Side-chain swaps in a minibinder against a Rhodobacterales polyketide cyclase

Target, the polyketide cyclase or possibly one domain of it: MSIKQTAHDFCEACDAGKGWDVCKEWCAEDAVFSVQADALAEIKSLAEYTEWAKGLLTPMPEARAEFKSLAVDEDAGRAILYAVFHGTHTADAGNGAPTGRKVSSDYVYVLDFDGPKIRGMTKVWNDVHALTQLGWM

Starting binder, 76 residues: MSSDSDDDSESIPALRFFISIESFRLKRLIRKLKAMNKNGGGDDNRAEMRELRKKIRKAMRRLRRLKRQLRRKEKQ

In silico complex, binder last:
């Protein structure tokens, strides 16, 4: 399986909220996570990130990720996904009554490979812009 | 009817997600209050500071509730 196909399949499972039990298939056991967004400051592994993404979908059960472009730098062993998250706050998941507010939020995943496995991911994301749209700031 | 009850209906991923959001929001509220105090406050800011303190207390209560719920779920 190519790193492009692995990157696509991981990102699809991750952003569908499948969690680490599913997503670990494509990853090194100790795959790391890095981000500048302070809303994710406590998340240091892909195990933790994939579980965070699963939790994100509980107040927004109809949310979807729109994959815009997936590019591969073969020499670097790196895949880069540009995507947009679309969600509406329609369910009470412990954050109070649903508001009906919508979010449209750009993000980038930078996936670094060790052979056929993802060893790490960096997320580039404007957390404040997204959370402000939802009224969670 | 309140979503503030202590029932254990929420999933572990949902609880961890909202703990992360509430923790981040609380940190930003505290930063804002500290900035307003440092700049002297004045009468113009007094009402805003009172509302900000109220928001901080509410966020702290919610965060404690979420963490209690998570600990109960993790014991099951």
């Amino acid at each position: 399986m190519s790193i492009k196909q692995t990157a696509h399949d991981f990102c699809e499972a991750c952003d569908a909220g499948k969690g680490w039990d599913v997503c670990k298939e494509w990853c090194a056991e100790d795959a790391v996570f890095s981000v500048q967004a302070d809303a994710l400051a406590e998340i240091k592994s892909l195990a933790e990130y994939t579980e965070w993404a699963k939790g994100l979908l509980t107040p927004m059960p109809e949310a979807r990720a729109e994959f815009k472009s997936l590019a591969v730098d073969e020499d670097a062993g790196r895949a880069i996904l540009y995507a947009v998250f679309h969600g509406t706050h329609t369910a009470d998941a412990g954050n109070g009554a649903p508001t009906g507010r919508k979010v449209s939020s750009d993000y980038v995943y930078v996936l670094d490979f060790d052979g056929p496995k993802i060893r790490g991911m960096t997320k580039v994301w404007n957390d404040v812009h997204a959370l402000t749209q939802l009224g969670w700031m | 009817m309140s979503s503030d009850s202590d029932d254990d209906s929420e999933s572990i991923p949902a609880l961890r997600f909202f703990i992360s959001i509430e923790s981040f929001r609380l940190k930003r509220l505290i930063r804002k209050l500290k900035a307003m105090n440092k700049n002297g406050g004045g009468d113009d800011n007094r009402a805003e500071m009172r509302e900000l303190r109220k928001k901080i207390r509410k966020a702290m209560r919610r965060l404690r509730r979420l963490k209690r719920q998570l600990r109960r779920k993790e014991k099951q």

The site combined helical target residues (E51, W52, K54, G55, L56, T58, D127, V128, L131) with loops (D38, A39, E42, P59, A93 to N95, W136, M137). The binder met it through helix 1. Binder P13, A14, F17 and S20 followed the target helix around G55, F18 reached target P59, and I21 and F24 shared target L131.

All structures and outcomes came from computation, with a predicted interface standing in for an assay. Each design was built on and compared with the best so far, called the template. All swaps were in the binder, in helix 1 unless noted.

Design 1. F17W+F24Y was disfavored by the calculation. W17 kept the phenylalanine's contacts with target W52, G55, L56 and W136 and added P59, while Y24 added target V128. Binder R16 gained a salt bridge to target E48, and binder F18 lost target N95. The mostly richer contacts did not explain the loss, and the template stayed.

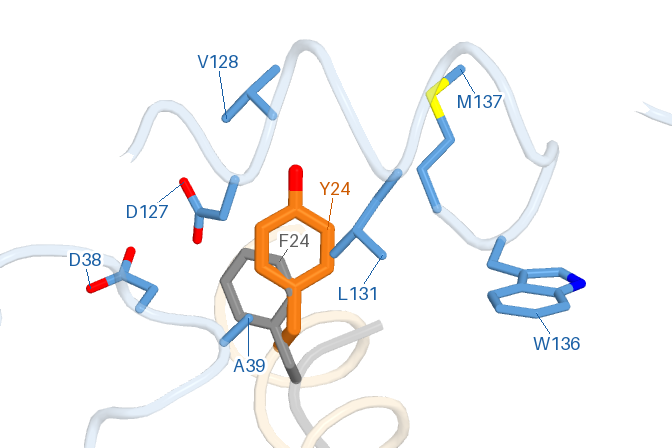
F24Y near target D38, A39, L131 and M137, with the old side chain gray, the new one orange and target residues blue. Here and below, any dashes link polar atoms that lie close in one sampled model; a bond that most other predictions lack is treated as absent in the text.

Design 2. S3T+F24H+R61Q left predicted affinity about level and was not kept. Position 3, in a loop, and position 61, in helix 2, had no lasting hold on the target before or after. H24 retained target D38, A39 and M137 but gave up L131, suggesting that a smaller, more polar ring could serve here.

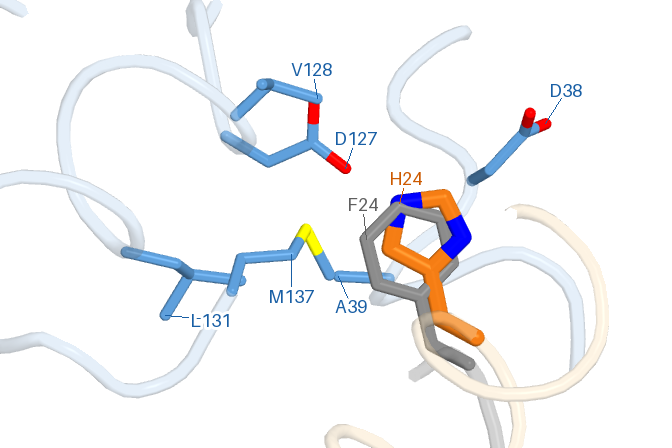
F24H beside target D38, A39, L131 and M137.

Design 3. E10D+P13V+F24W performed like the template in silico and was set aside. D10 traded contact with target A93 and G94 for a salt bridge to target K54, and V13 lay against that lysine as proline had. W24 added target V128 and a hydrogen bond to D127. These extra interactions brought no net gain.

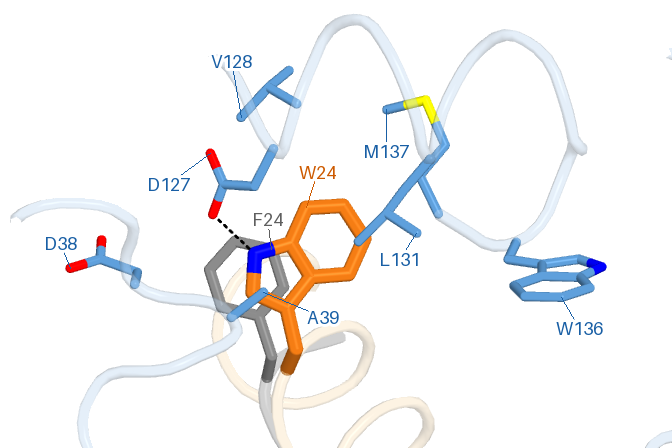
F24W among target D38, D127, V128, L131 and M137.

Design 4. P13T+F18L was predicted to impair binding. T13 stayed against target K54 and gained a hydrogen bond to E51. L18, however, reached only target N95, where phenylalanine had also covered P59 and A93. Aromatic rings stack well against proline, so losing the ring was a plausible cost, though the two swaps were not separated.

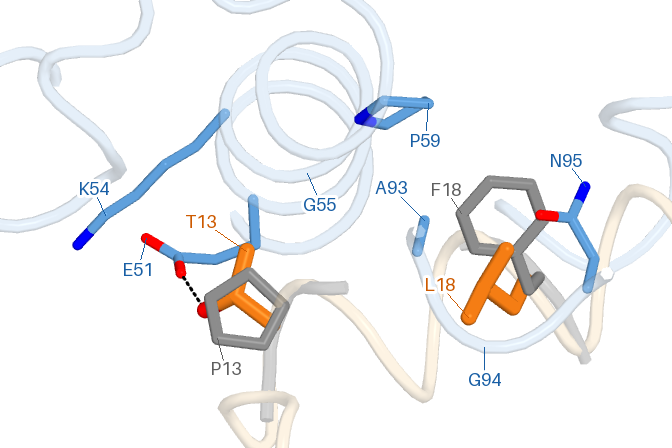
F18L and P13T with target E51, K54, P59, A93 and N95.

Design 5. P13G+A14G underperformed in silico. P13 had rested on target K54 and A14 on target T58, whereas the glycines only grazed target G55. Removing both side chains probably cost close packing, and consecutive glycines also tend to loosen a helix.

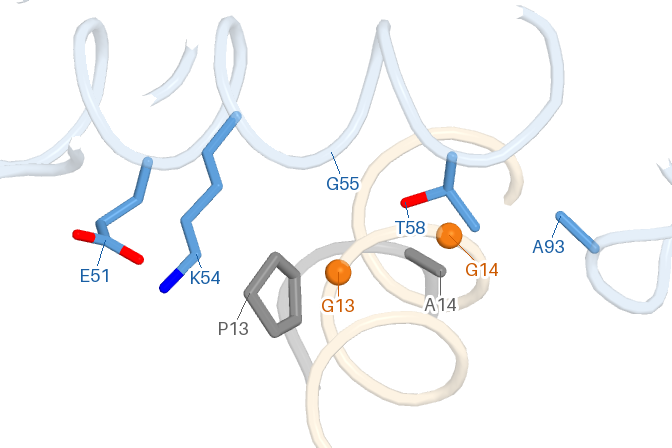
P13G and A14G opposite target K54, G55 and T58.

Design 6. Predicted affinity was lower for F18M+E22K+F24D. M18 touched target G94 and N95 but lost P59 and A93, and position 22 stayed off the interface. D24 lost target L131 and M137 and brought its negative charge close to target D38 and D127. Repulsion and lost hydrophobic contact could both have contributed.

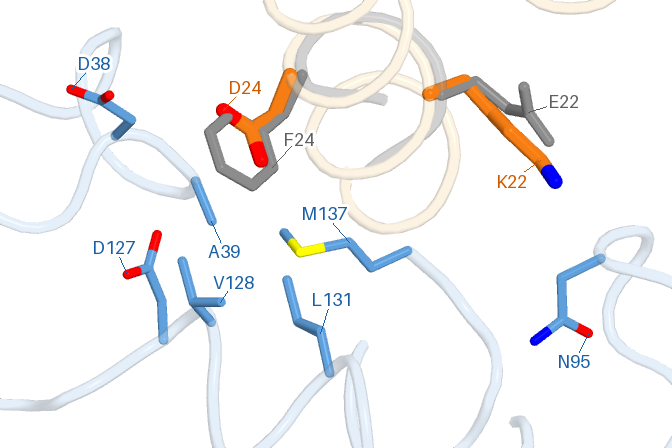
F24D and E22K with target D38, N95, D127, L131 and M137.

Design 7. F17V+R28Q was neither favored nor disfavored, so the template remained. V17 kept target W52, G55 and L56 but fell short of W136, which binder I21 now contacted. Q28 only brushed target M137, where arginine had rested against it. An aromatic ring at 17 appeared dispensable, perhaps because a neighbor could compensate.

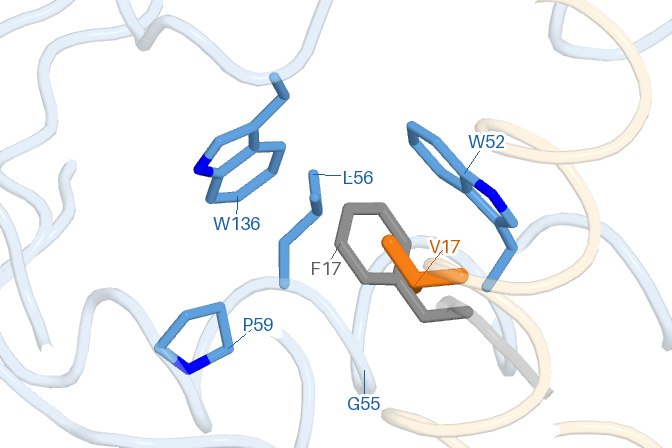
F17V beside target W52, G55, L56 and W136.

Design 8. F17Y+R28Q was disfavored by the calculation. Y17 touched the same target residues as phenylalanine, and Q28 again had little contact with target M137. Since only position 17 differed from design 7, tyrosine was a poorer choice than valine. Its length and hydroxyl may have suited this largely nonpolar pocket badly.

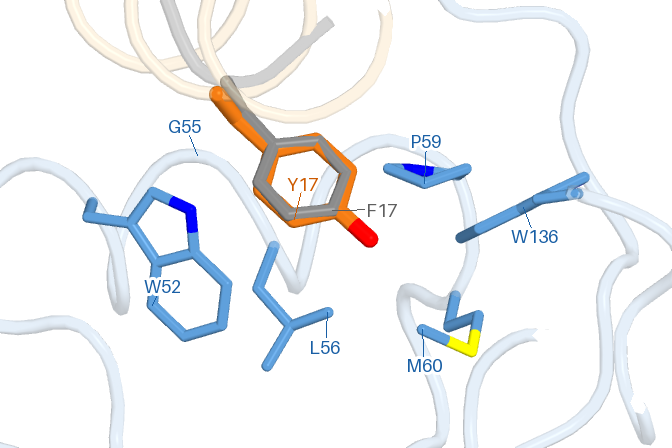
F17Y among target W52, G55, L56, P59 and W136.

Design 9. With I21T+F24Y, predicted affinity was far lower. Isoleucine had leaned on target L131, but the smaller, polar T21 made no persistent contact. Y24 kept the phenylalanine's partners. F24Y had also appeared in the milder loss of design 1, which suggested, without isolating it, that losing the hydrophobic side chain at 21 was costly.

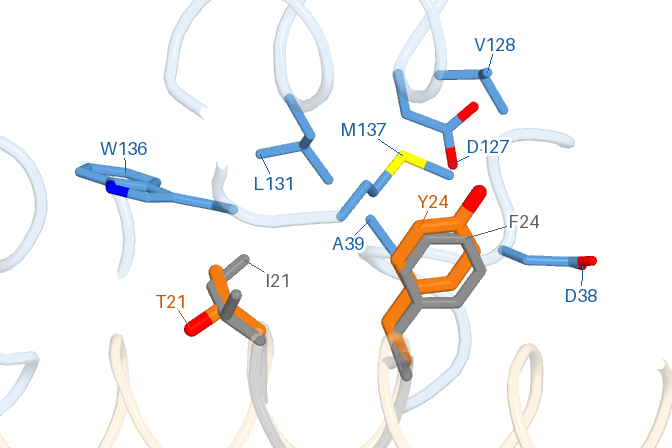
F24Y and I21T near target D38, L131, W136 and M137.

Design 10. I21L+F24W underperformed the template in silico. L21 kept target L131 and added W136. W24 matched the phenylalanine's contacts, without the hydrogen bond to target D127 seen in design 3. No lost contact explained the result, although leucine's different branching may have fitted poorly beside the larger ring.

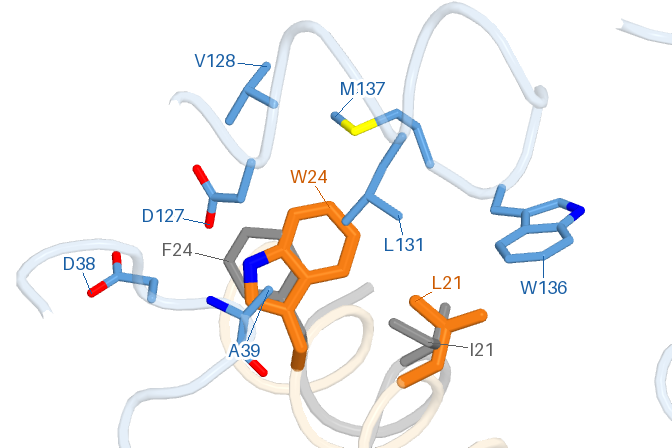
F24W and I21L with target D127, L131, W136 and M137.

Design 11. I21Y+F24Y+L66Y was predicted to impair binding. Y21 left target L131 for N95 and W136, Y24 kept the existing contacts, and Y66 in helix 2 skimmed target G94. Binder A14 lost target T58 and binder F18 lost target N95, while binder R16 paired with target E48. The added bulk may have disturbed how helix 1 was seated.

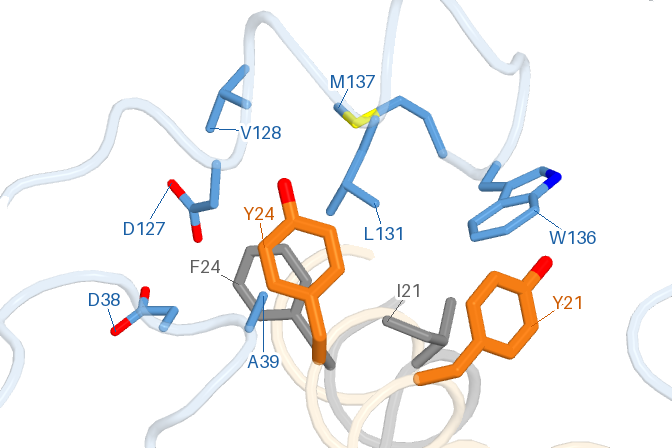
F24Y and I21Y around target D38, L131, W136 and M137.

Design 12. E10R+R62D made little difference to predicted affinity and was not retained. R10 hydrogen-bonded to the backbone of target G94 but lost the glutamate's contact with A93. In helix 2, D62 gave up the arginine's faint contact with target G94 and N95. Tolerance of two charge reversals suggested that these positions were peripheral.

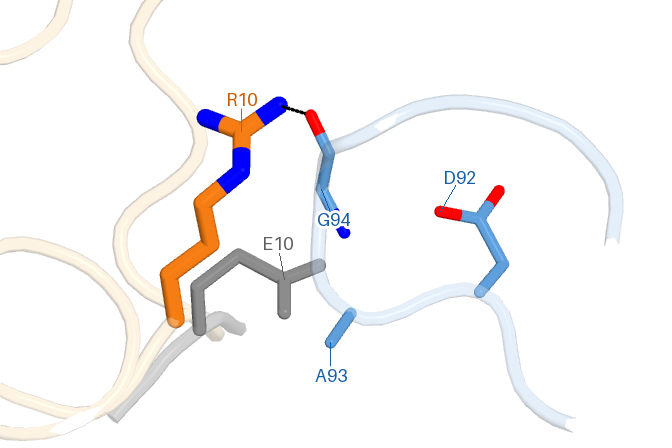
E10R beside target D92, A93 and G94.

Design 13. P13A+F17M outperformed the template in silico and replaced it. A13 kept the contact with target K54, and M17 held target W52, G55, L56 and W136 while adding P59. Binder S9 gained a hydrogen bond to target K54, and binder I21 and F24 reached target W136 and D127, respectively. Flexible methionine may have fitted the pocket better than a rigid ring, and alanine generally suits a helix better than proline. Neither swap could be credited alone.

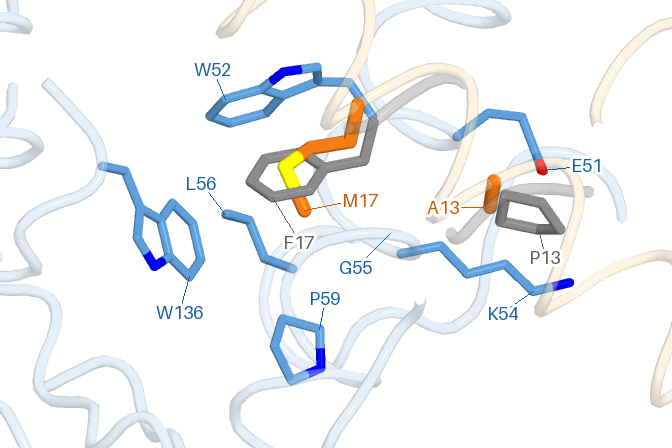
F17M and P13A with target W52, K54, G55, L56, P59 and W136.

Design 14. A13L+M17V+S20Q came out even with the new template in silico and was not adopted. L13 added target E51 to K54, while V17 lost target L56, P59 and W136, and the hydrogen bond from binder S9 disappeared. Serine at 20 had made only glancing contacts in this template, but Q20 met target I43 and hydrogen-bonded to W52. Gains and losses may have offset each other.

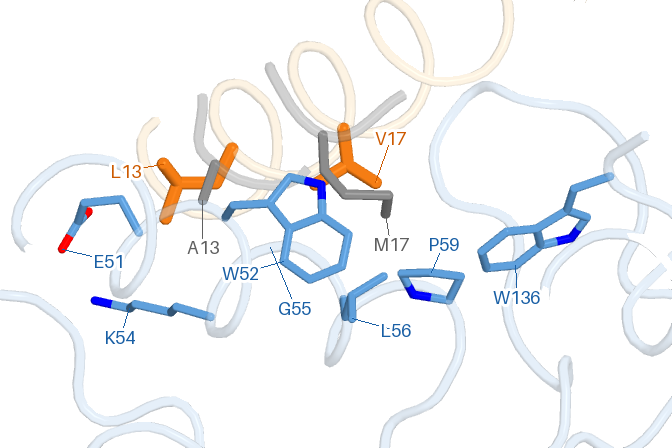
M17V and A13L near target E51, W52, K54, G55 and L56.

Design 15. E10D+S20T+Q69N was favored by the calculation and became the template. T20 settled against target W52, which serine had only grazed, plausibly through its added methyl group. D10 remained marginal near target K54 and T58, and N69 in helix 2 came into faint contact with target G94. Binder F24 lost target D127, and binder R65 lost a hydrogen bond to the backbone of target G94. S20T offered the clearest explanation but was not tested alone.

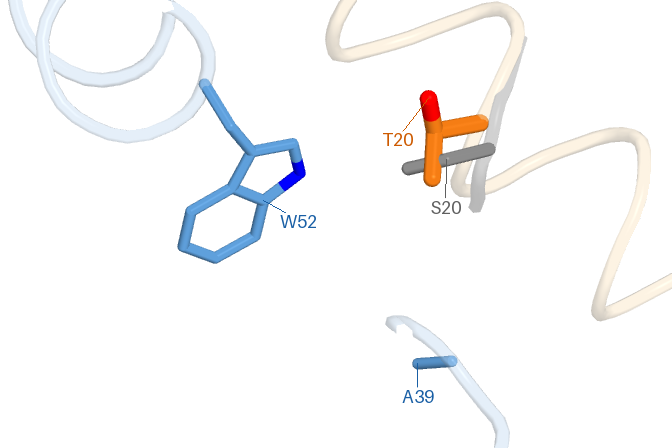
S20T next to target A39 and W52.

Design 16. F18E+F24V+L66Y was predicted to impair binding. E18 hydrogen-bonded to target N95 but lost the ring's packing with P59 and W136. V24 no longer reached target V128 or L131, and Y66 in helix 2 lost the leucine's contact with target N95. The binder shifted, parting its S9 and A13 from target K54, which suggested that the two phenylalanines had helped hold it in place.

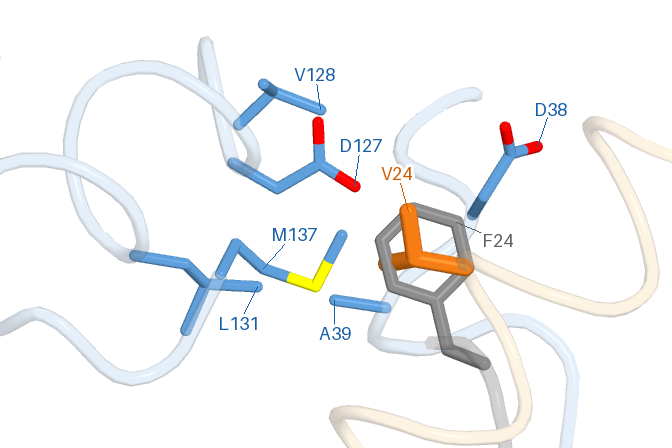
F24V with target D38, A39, V128, L131 and M137.

Design 17. A13L+A14T+R25L was strongly disfavored by the calculation. L13 moved from target K54 to E51, and L25 touched target M137 as arginine had. T14, replacing an alanine set against target G55 and T58, hydrogen-bonded to T58 and the G55 backbone. Yet binder S9, M17 and T20 lost target K54, G55 and W52, respectively. Because A13L had been tolerated in design 14, the likelier culprit was A14T, whose branched side chain may have wedged the helices apart.

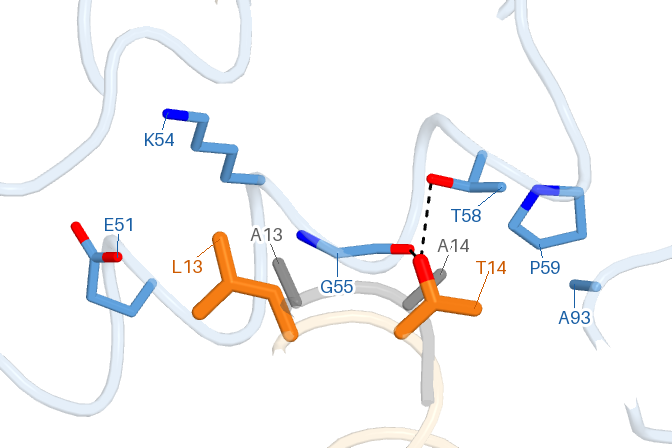
A14T and A13L facing target E51, K54, G55, T58 and A93.

The best overall was design 15, which carried E10D+P13A+F17M+S20T+Q69N. It outperformed the starting binder in silico and had a confidently predicted interface.

Final binder: MSSDSDDDSDSIAALRMFITIESFRLKRLIRKLKAMNKNGGGDDNRAEMRELRKKIRKAMRRLRRLKRNLRRKEKQ

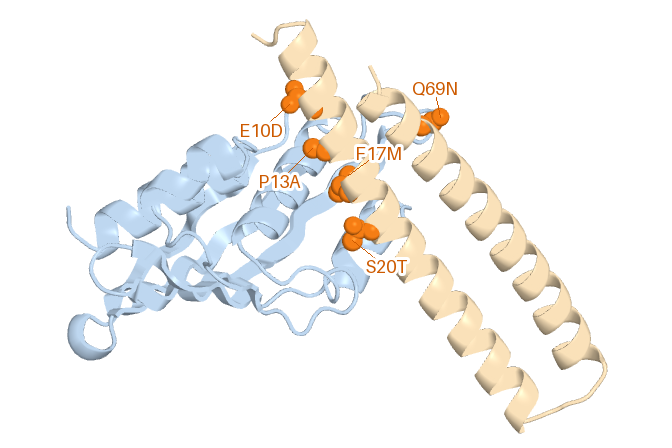
The whole final complex, with the target pale blue, the binder pale orange and side chains that differ from the start as orange spheres.

For this target, the predictions favored a closely seated, largely hydrophobic face on helix 1. Along the target helix, they preferred alanines at binder 13 and 14 against target K54, G55 and T58, methionine at 17 among target W52, L56 and W136, and threonine at 20 against target W52. Further across the site, they favored F18 on target P59, I21 on target L131 and W136, and F24 between target D38, A39, L131 and M137. Every design that replaced A14, F18 or I21 underperformed, though always with other swaps present. Positions 10 and 13 were more permissive, and 24 could accept histidine or tryptophan in some combinations. At the edges of the final model, binder S9 hydrogen-bonded to target K54 and binder K27 formed a salt bridge with target E42.

The calculations argued against paired glycines at 13 and 14, threonine at 14 or 21, rings larger than phenylalanine at 17, and an acid at 24 beside target D38 and D127. New hydrogen bonds and salt bridges often appeared in designs that gained nothing, so preserving nonpolar fit was the better guide to predicted affinity.